Side-chain swaps in a minibinder for an N-acetyltransferase

A methionine projects from a helix of the target, an N-acetyltransferase from Actinomycetes, and the starting design gathered aromatic and aliphatic side chains around it. That design was a minibinder of 63 residues.

Target sequence: MRVKRLGEDDWRQLRDIRLRSLTEDHPVLASLEREQGFKESHWRMRLRGSPWFVATHNRRTVGLMSVIQEPGTPADERHVVGLWVAPEMRGKGVGESLLGAAADEALSDGAVRLTSWLLDGDHPAQDVLEAAGFTPSGVRMPVPRDRSLTEERWTRELGA

Starting binder: SDKNTVVFYYDAEDDDDDYFGAYDVKKGTATIYRLDDDDDDDDAITLKMTVEELQELGFYLIR

This is the structural model for those sequences.
Amino acid sequence: MRVKRLGEDDWRQLRDIRLRSLTEDHPVLASLEREQGFKESHWRMRLRGSPWFVATHNRRTVGLMSVIQEPGTPADERHVVGLWVAPEMRGKGVGESLLGAAADEALSDGAVRLTSWLLDGDHPAQDVLEAAGFTPSGVRMPVPRDRSLTEERWTRELGA
Amino acid sequence: SDKNTVVFYYDAEDDDDDYFGAYDVKKGTATIYRLDDDDDDDDAITLKMTVEELQELGFYLIR
Repeated sequence: MRVKRLGEDDWRQLRDIRLRSLTEDHPVLASLEREQGFKESHWRMRLRGSPWFVATHNRRTVGLMSVIQEPGTPADERHVVGLWVAPEMRGKGVGESLLGAAADEALSDGAVRLTSWLLDGDHPAQDVLEAAGFTPSGVRMPVPRDRSLTEERWTRELGA
Repeated sequence: SDKNTVVFYYDAEDDDDDYFGAYDVKKGTATIYRLDDDDDDDDAITLKMTVEELQELGFYLIR
């Protein structure tokens, strides 16, 4: 199993793993139907706009993650989005490896903190965040566009 | 990486006007694309705006 950063020419790999993630997990803030309609230019734009990482195992893509500055947050903070691990690879350290790459990317950008939202009741995701050195912040909010769900912001302090 | 772009969908009730956007967090600018534009050149529009203004237009942040 290896983690690598995608380049813009890897847009098919990004598209395929992203669409798989939306097929296999319930989309809270994303739509499989809409993303199936996106063209090459959309996927290249995502790769130009933020770093995307994949996990590969036996030449198969089995995980995905990106790191951004969330709008309205400090410039020394980065946020994990799109984190997904294929069901067959869960509990095998793939999520932790992806979060390690997120931490490395955030450090290279001069960030001192990495954040992620954790959906209430998602115990497997909680275990991955804990193993990657995240702790709960106590900030809990309704999920945007689905107020029947609640998420908690988790944080990891990064060394200078 | 200096890349600080977040992607938005258009939350349309009407499928005829499908757009997506990319927001540059550092610049405070949104670039809006039509869904059916394969060239991603002359049909994109870049505007100075806040995330809140973008959301008022019917776009929303995706994860």

All structures and outcomes here were computed, and none was checked by experiment. Each candidate carried swaps in the binder and was compared with the parent sequence, the best design up to that point.

The first candidate combined V7→L in the first strand with the loop swaps L35→Q and D38→G, and predicted affinity rose. L7 lay against target M45 and R46, as valine had, while Q35 kept contact with target F38 and added a hydrogen bond to target R34. G38 only grazed target S41. Extra nonpolar surface or the new bond may have helped, and all three swaps were carried forward.

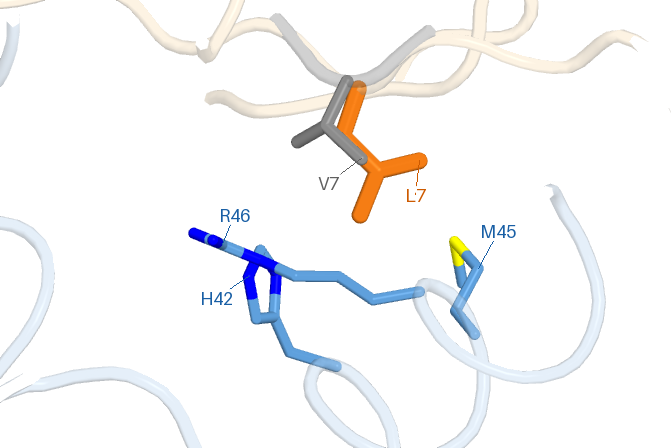
Binder V7→L beside target H42, M45 and R46, with the old side chain gray, the new one orange and target residues blue. In every panel, a dashed line is a polar contact in that particular model; some don't hold up in repeat predictions, and the text doesn't count them.

For the D17→F, Y19→Q and V25→S candidate, computed affinity fell. Serine gave up valine's contact with target Q69 and P71, and position 19 lost its backbone hydrogen bond to target R34. F17 found no lasting partner. Either loss could have mattered, and the parent sequence was kept.

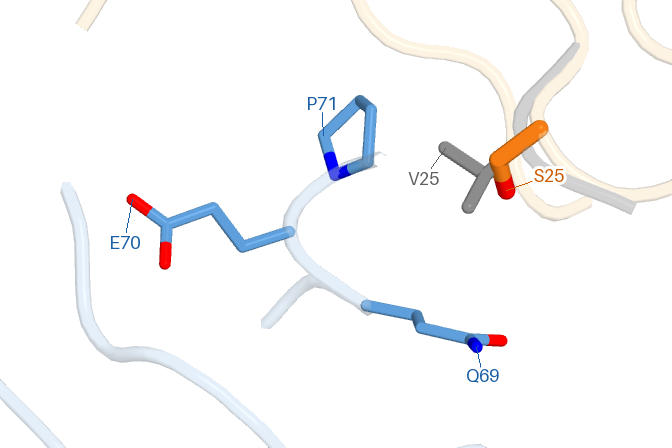
Binder V25→S near target Q69, E70 and P71.

After R63→M alone, the modelled interface was plausibly less stable. The binder's terminal arginine had formed a salt bridge with target E151 and a backbone hydrogen bond to target R18. Methionine made neither and settled against target W52, apparently a poor exchange. The swap was dropped.

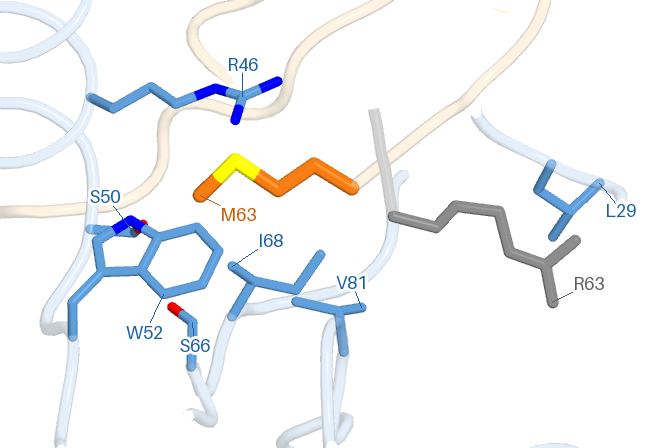
Binder R63→M among target L29, W52, I68 and V81.

Pairing L7→F with D17→G improved predicted binding. F7 still met target M45 and R46, and a flat aromatic ring can suit both methionine's sulfur and arginine's planar cation. Binder I62 also reached target F38. Position 17 had no steady contact before or after, so the ring was the likelier cause, although glycine could have eased the loop. Both swaps entered the parent sequence.

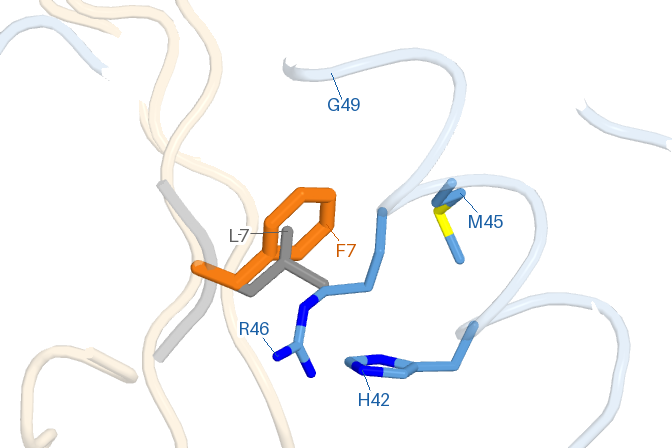
Binder L7→F beside target H42, M45, R46 and G49.

With V6→A in place, the binder was predicted to outbind the parent sequence. Valine, in the first strand, had touched target I68 and P71, whereas alanine touched only P71. Yet binder F8 now reached that proline, and binder Y9 met target A30 and hydrogen-bonded to the backbone of target S31. The smaller side chain probably let the strand sit more snugly, and it was retained.

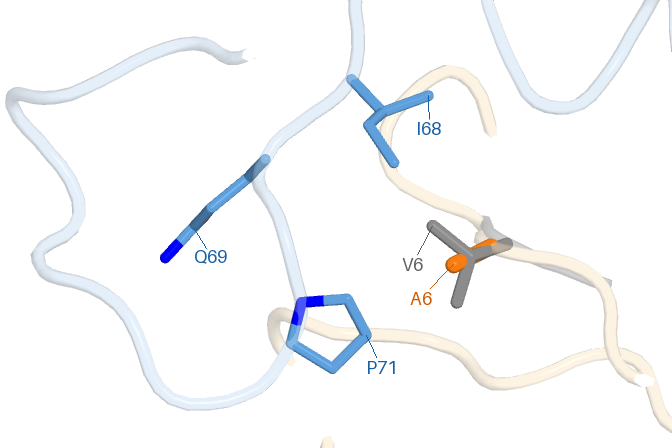
Binder V6→A near target I68, Q69 and P71.

Following K3→S and V51→A, the modelled complex showed essentially unchanged binding. Serine lost lysine's contacts with target L47, R48 and S50, but also removed a positive charge near target R5, so the effects may have cancelled. A51, in the binder's helix, still touched target P71. The parent sequence stayed as it was.

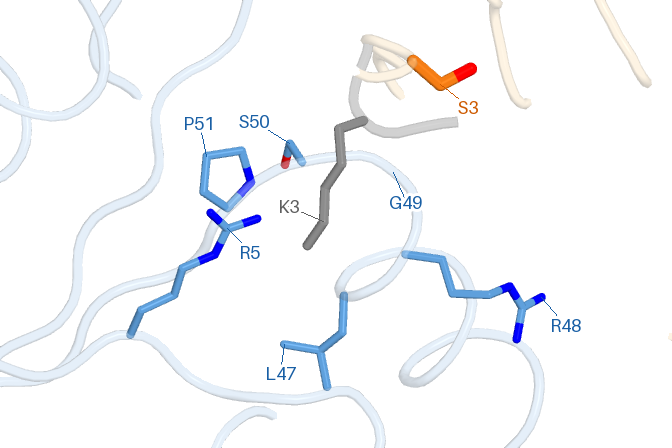
Binder K3→S near target R5, L47, R48, G49 and S50.

F7→W with L61→F was expected to lower affinity. Tryptophan extended to target H42, and F61 made fuller contact with target P71 than leucine had. However, binder F20 lost target M45 and binder F8 lost target P71, suggesting that the larger rings displaced useful neighbours. Neither was kept.

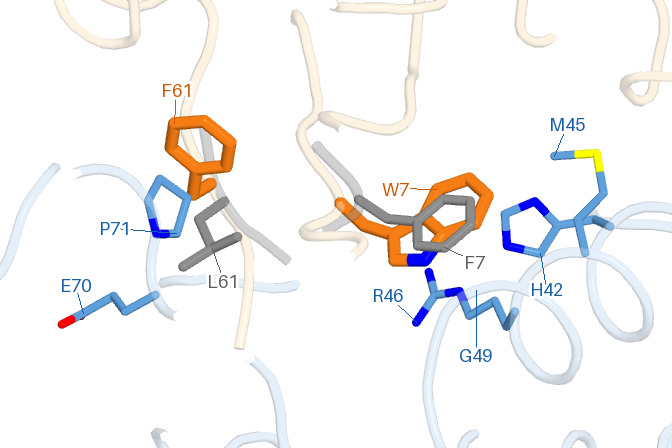
Binder F7→W and L61→F with target H42, M45, R46 and P71.

For the candidate carrying D18→N, Q35→I and Q55→E, predicted affinity dropped. The binder docked differently, losing the D18 salt bridge and Q35 hydrogen bonds to target R34, while E55 paired with target R145. Relocating a negative charge may have encouraged the shift, but no swap could be judged separately. The set was discarded.

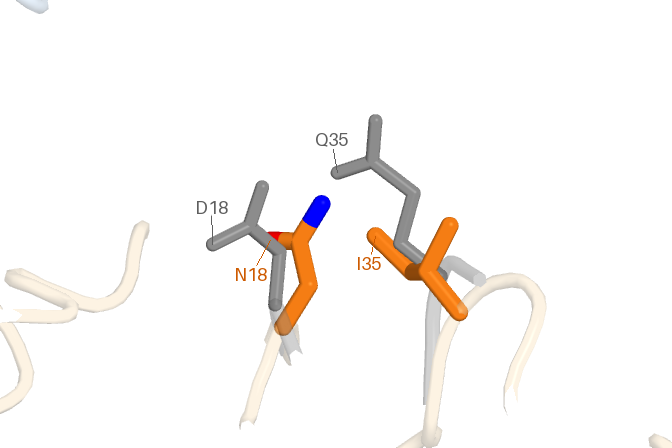
Binder Q35→I and D18→N, with the old binder laid onto the new pose.

After D39→K and R63→L, the predicted interface was plausibly far less stable. No reliable bound arrangement emerged, so new contacts could not be read. D39 had lacked a steady partner, whereas leucine could not replace arginine's salt bridge to target E151, making that loss the readier explanation. The parent sequence stood.

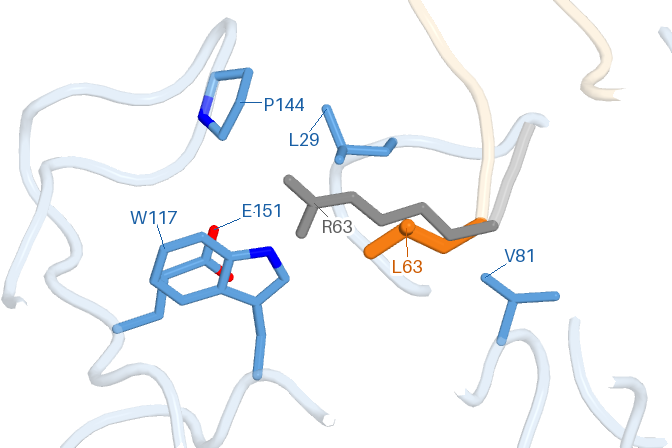
Binder R63→L with target L29, W117 and E151.

The prediction for N4→I with Y10→L was greatly weakened binding. N4 had hydrogen-bonded to target Q69 and, backbone to backbone, to target G49, but isoleucine merely rested against Q69. L10 preserved the backbone bond to target R34. The lost polar contacts may have loosened the start of the strand, though removing the tyrosine ring could also have mattered. Both swaps were rejected.

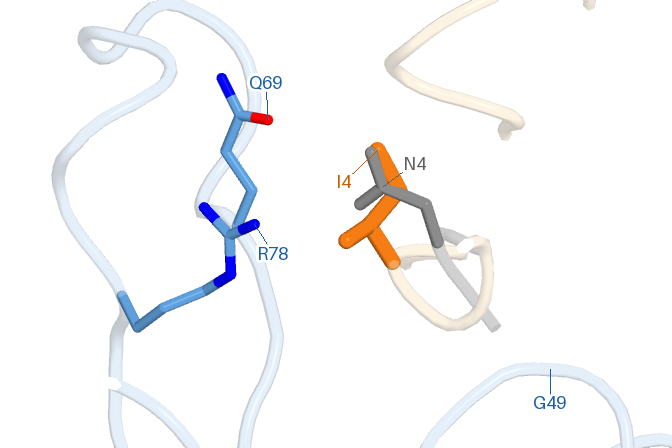
Binder N4→I near target G49, Q69 and R78.

With A6→G and R63→G in place, the binder appeared in the model to fall far short of the parent sequence. Its placement on the target became uncertain. The swaps removed the methyl group that met target P71 and the charge that met target E151, and glycine may also have made the strand too flexible. Neither was carried forward.

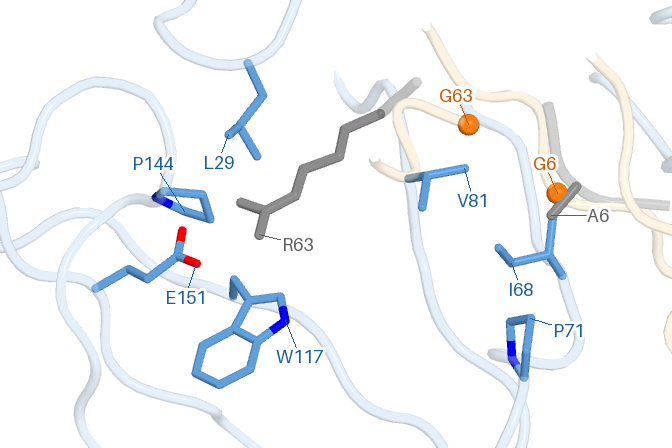
Binder R63→G and A6→G with target I68, P71, W117 and E151.

Following K3→G, F7→I and D11→N, the complex showed severely impaired binding in the prediction. G3 lost lysine's hold around target R48, and I7 scarcely reached target M45 and R46. Neutral N11 hydrogen-bonded to target R34, where aspartate had formed salt bridges with both R34 and R145. Packing and charge pairing probably suffered together, and the candidate was set aside.

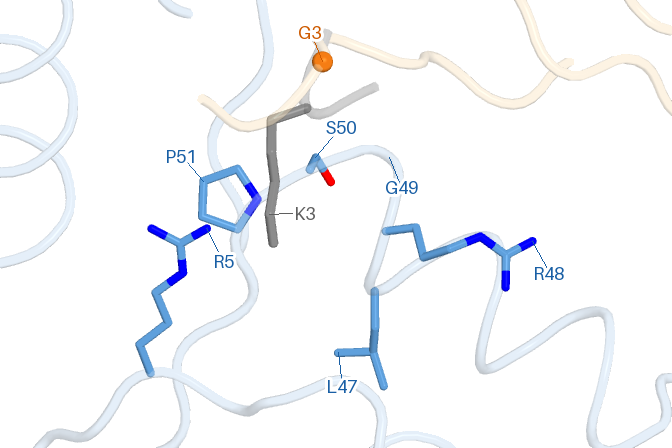
Binder K3→G near target R5, R48, G49 and S50.

L61→D with R63→Y was computed to lower affinity sharply. D61 placed a negative charge beside target E70, inviting repulsion. Y63 lay against target W52, I68 and V81 but lost the links to target R18 and E151. As with methionine, nonpolar contact seemed unable to replace them, and the parent sequence was kept.

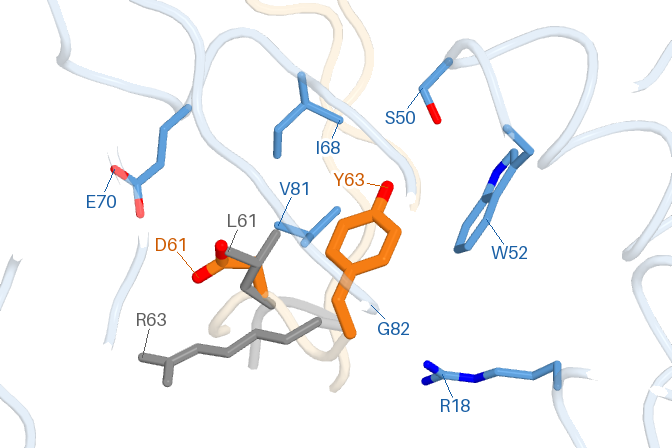
Binder R63→Y and L61→D with target R18, W52, I68, E70 and V81.

For the D18→L, Q35→N and D41→N candidate, modelled affinity fell steeply. L18 still touched target R34 but could not pair with its charge. N35, one carbon shorter than glutamine, lost its hold on target R34, G37 and F38, while position 41 remained without a steady partner. A weaker grip on this stretch of the target was the likely cause, and the swaps were dropped.

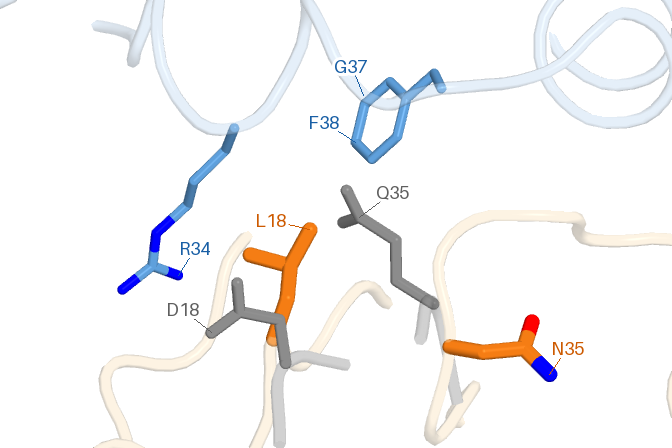
Binder Q35→N and D18→L beside target R34, G37 and F38.

After Q35→I and D43→N, the computed interface was plausibly more stable. Isoleucine gave up the hydrogen bonds to target R34 and nestled against the rings of target F38 and H42, a fitting surface for a nonpolar side chain. Position 43 made no lasting contact either way, though an indirect effect remained possible. The earlier setback involving I35 may therefore have reflected its accompanying swaps. This candidate became the parent sequence.

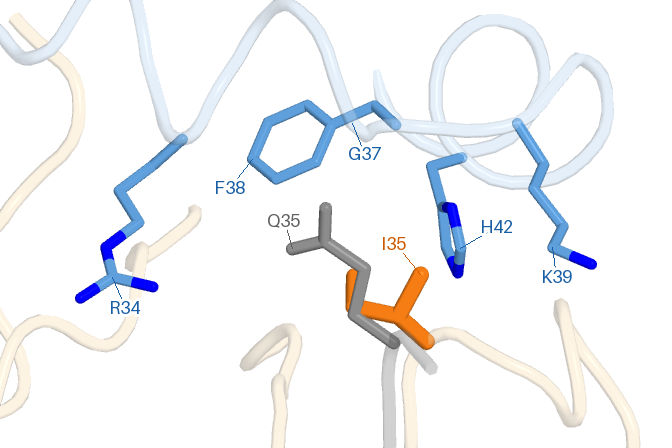
Binder Q35→I beside target R34, F38 and H42.

Combining D36→Y with V51→W greatly weakened predicted binding. Local contacts did not explain it, since position 36 still brushed target K39 and position 51 still met target P71. Farther away, binder Y9 traded target R145 for target E35, hinting that added bulk had nudged the binder. Neither swap was kept.

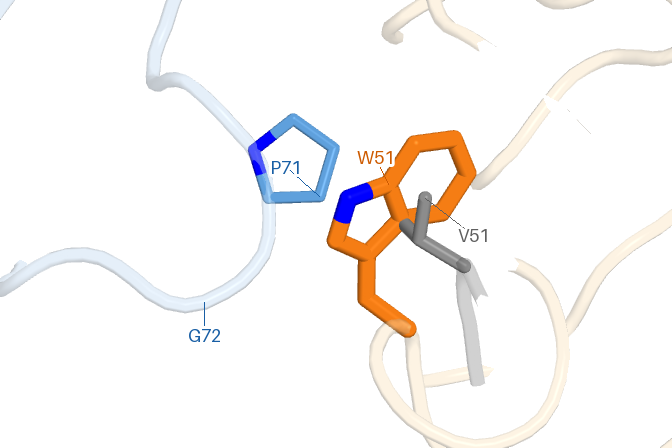
Binder V51→W near target P71 and G72.

With Y9→D and D18→N in place, the binder was predicted to underperform the parent sequence. D9 gained a salt bridge to target R34 just as N18 lost one, and tyrosine's contacts with target S31 and R145 disappeared. Moving the charge apparently could not pay for losing the ring, and the swaps were discarded.

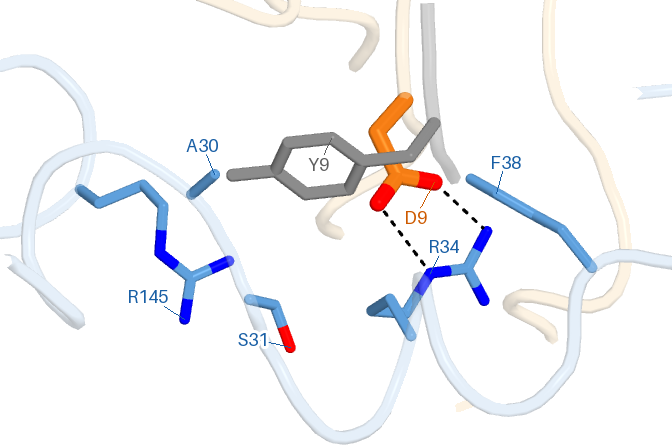
Binder Y9→D among target S31, R34, F38 and R145.

The best design overall thus carried V6→A, V7→F, D17→G, L35→I, D38→G and D43→N. Its interface was modelled with confidence, and its predicted binding was far better than that of the starting design.

Final binder: SDKNTAFFYYDAEDDDGDYFGAYDVKKGTATIYRIDDGDDDDNAITLKMTVEELQELGFYLIR

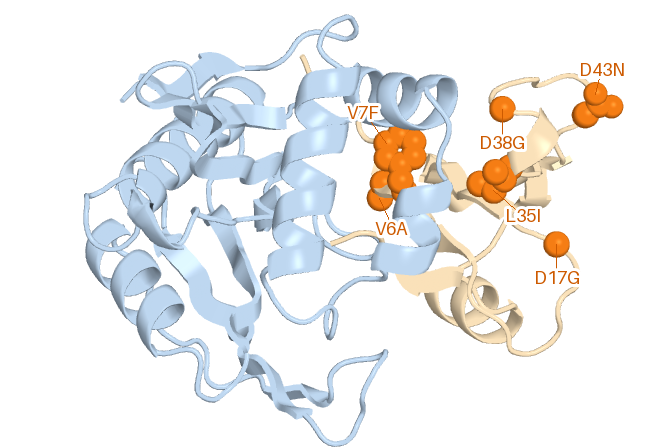
The whole final complex, with the target pale blue, the binder pale orange and side chains that differ from the start as orange spheres.

Against this target, the predictions favored a nonpolar centre with carefully sized side chains. Binder F7, F20, Y33 and I35 covered the patch formed by target F38, H42, M45 and R46, while A6, F8, V25 and V51 surrounded target P71. Alanine at position 6 was the only gain traced to a single swap. Phenylalanine appeared to fit position 7 best, although every comparison there included other changes.

Around that centre, the predictions favored complementary polar groups: binder R63 for target E151, binder D11 and D18 for target R34, and binder Y9 and D11 for target R145. They disfavored every candidate that replaced R63. With less certainty, because swaps came in groups, they also argued against neutralizing those aspartates, placing an acid beside target E70, replacing binder N4 and Y10 with aliphatic residues, or putting tryptophan at binder position 7 or 51.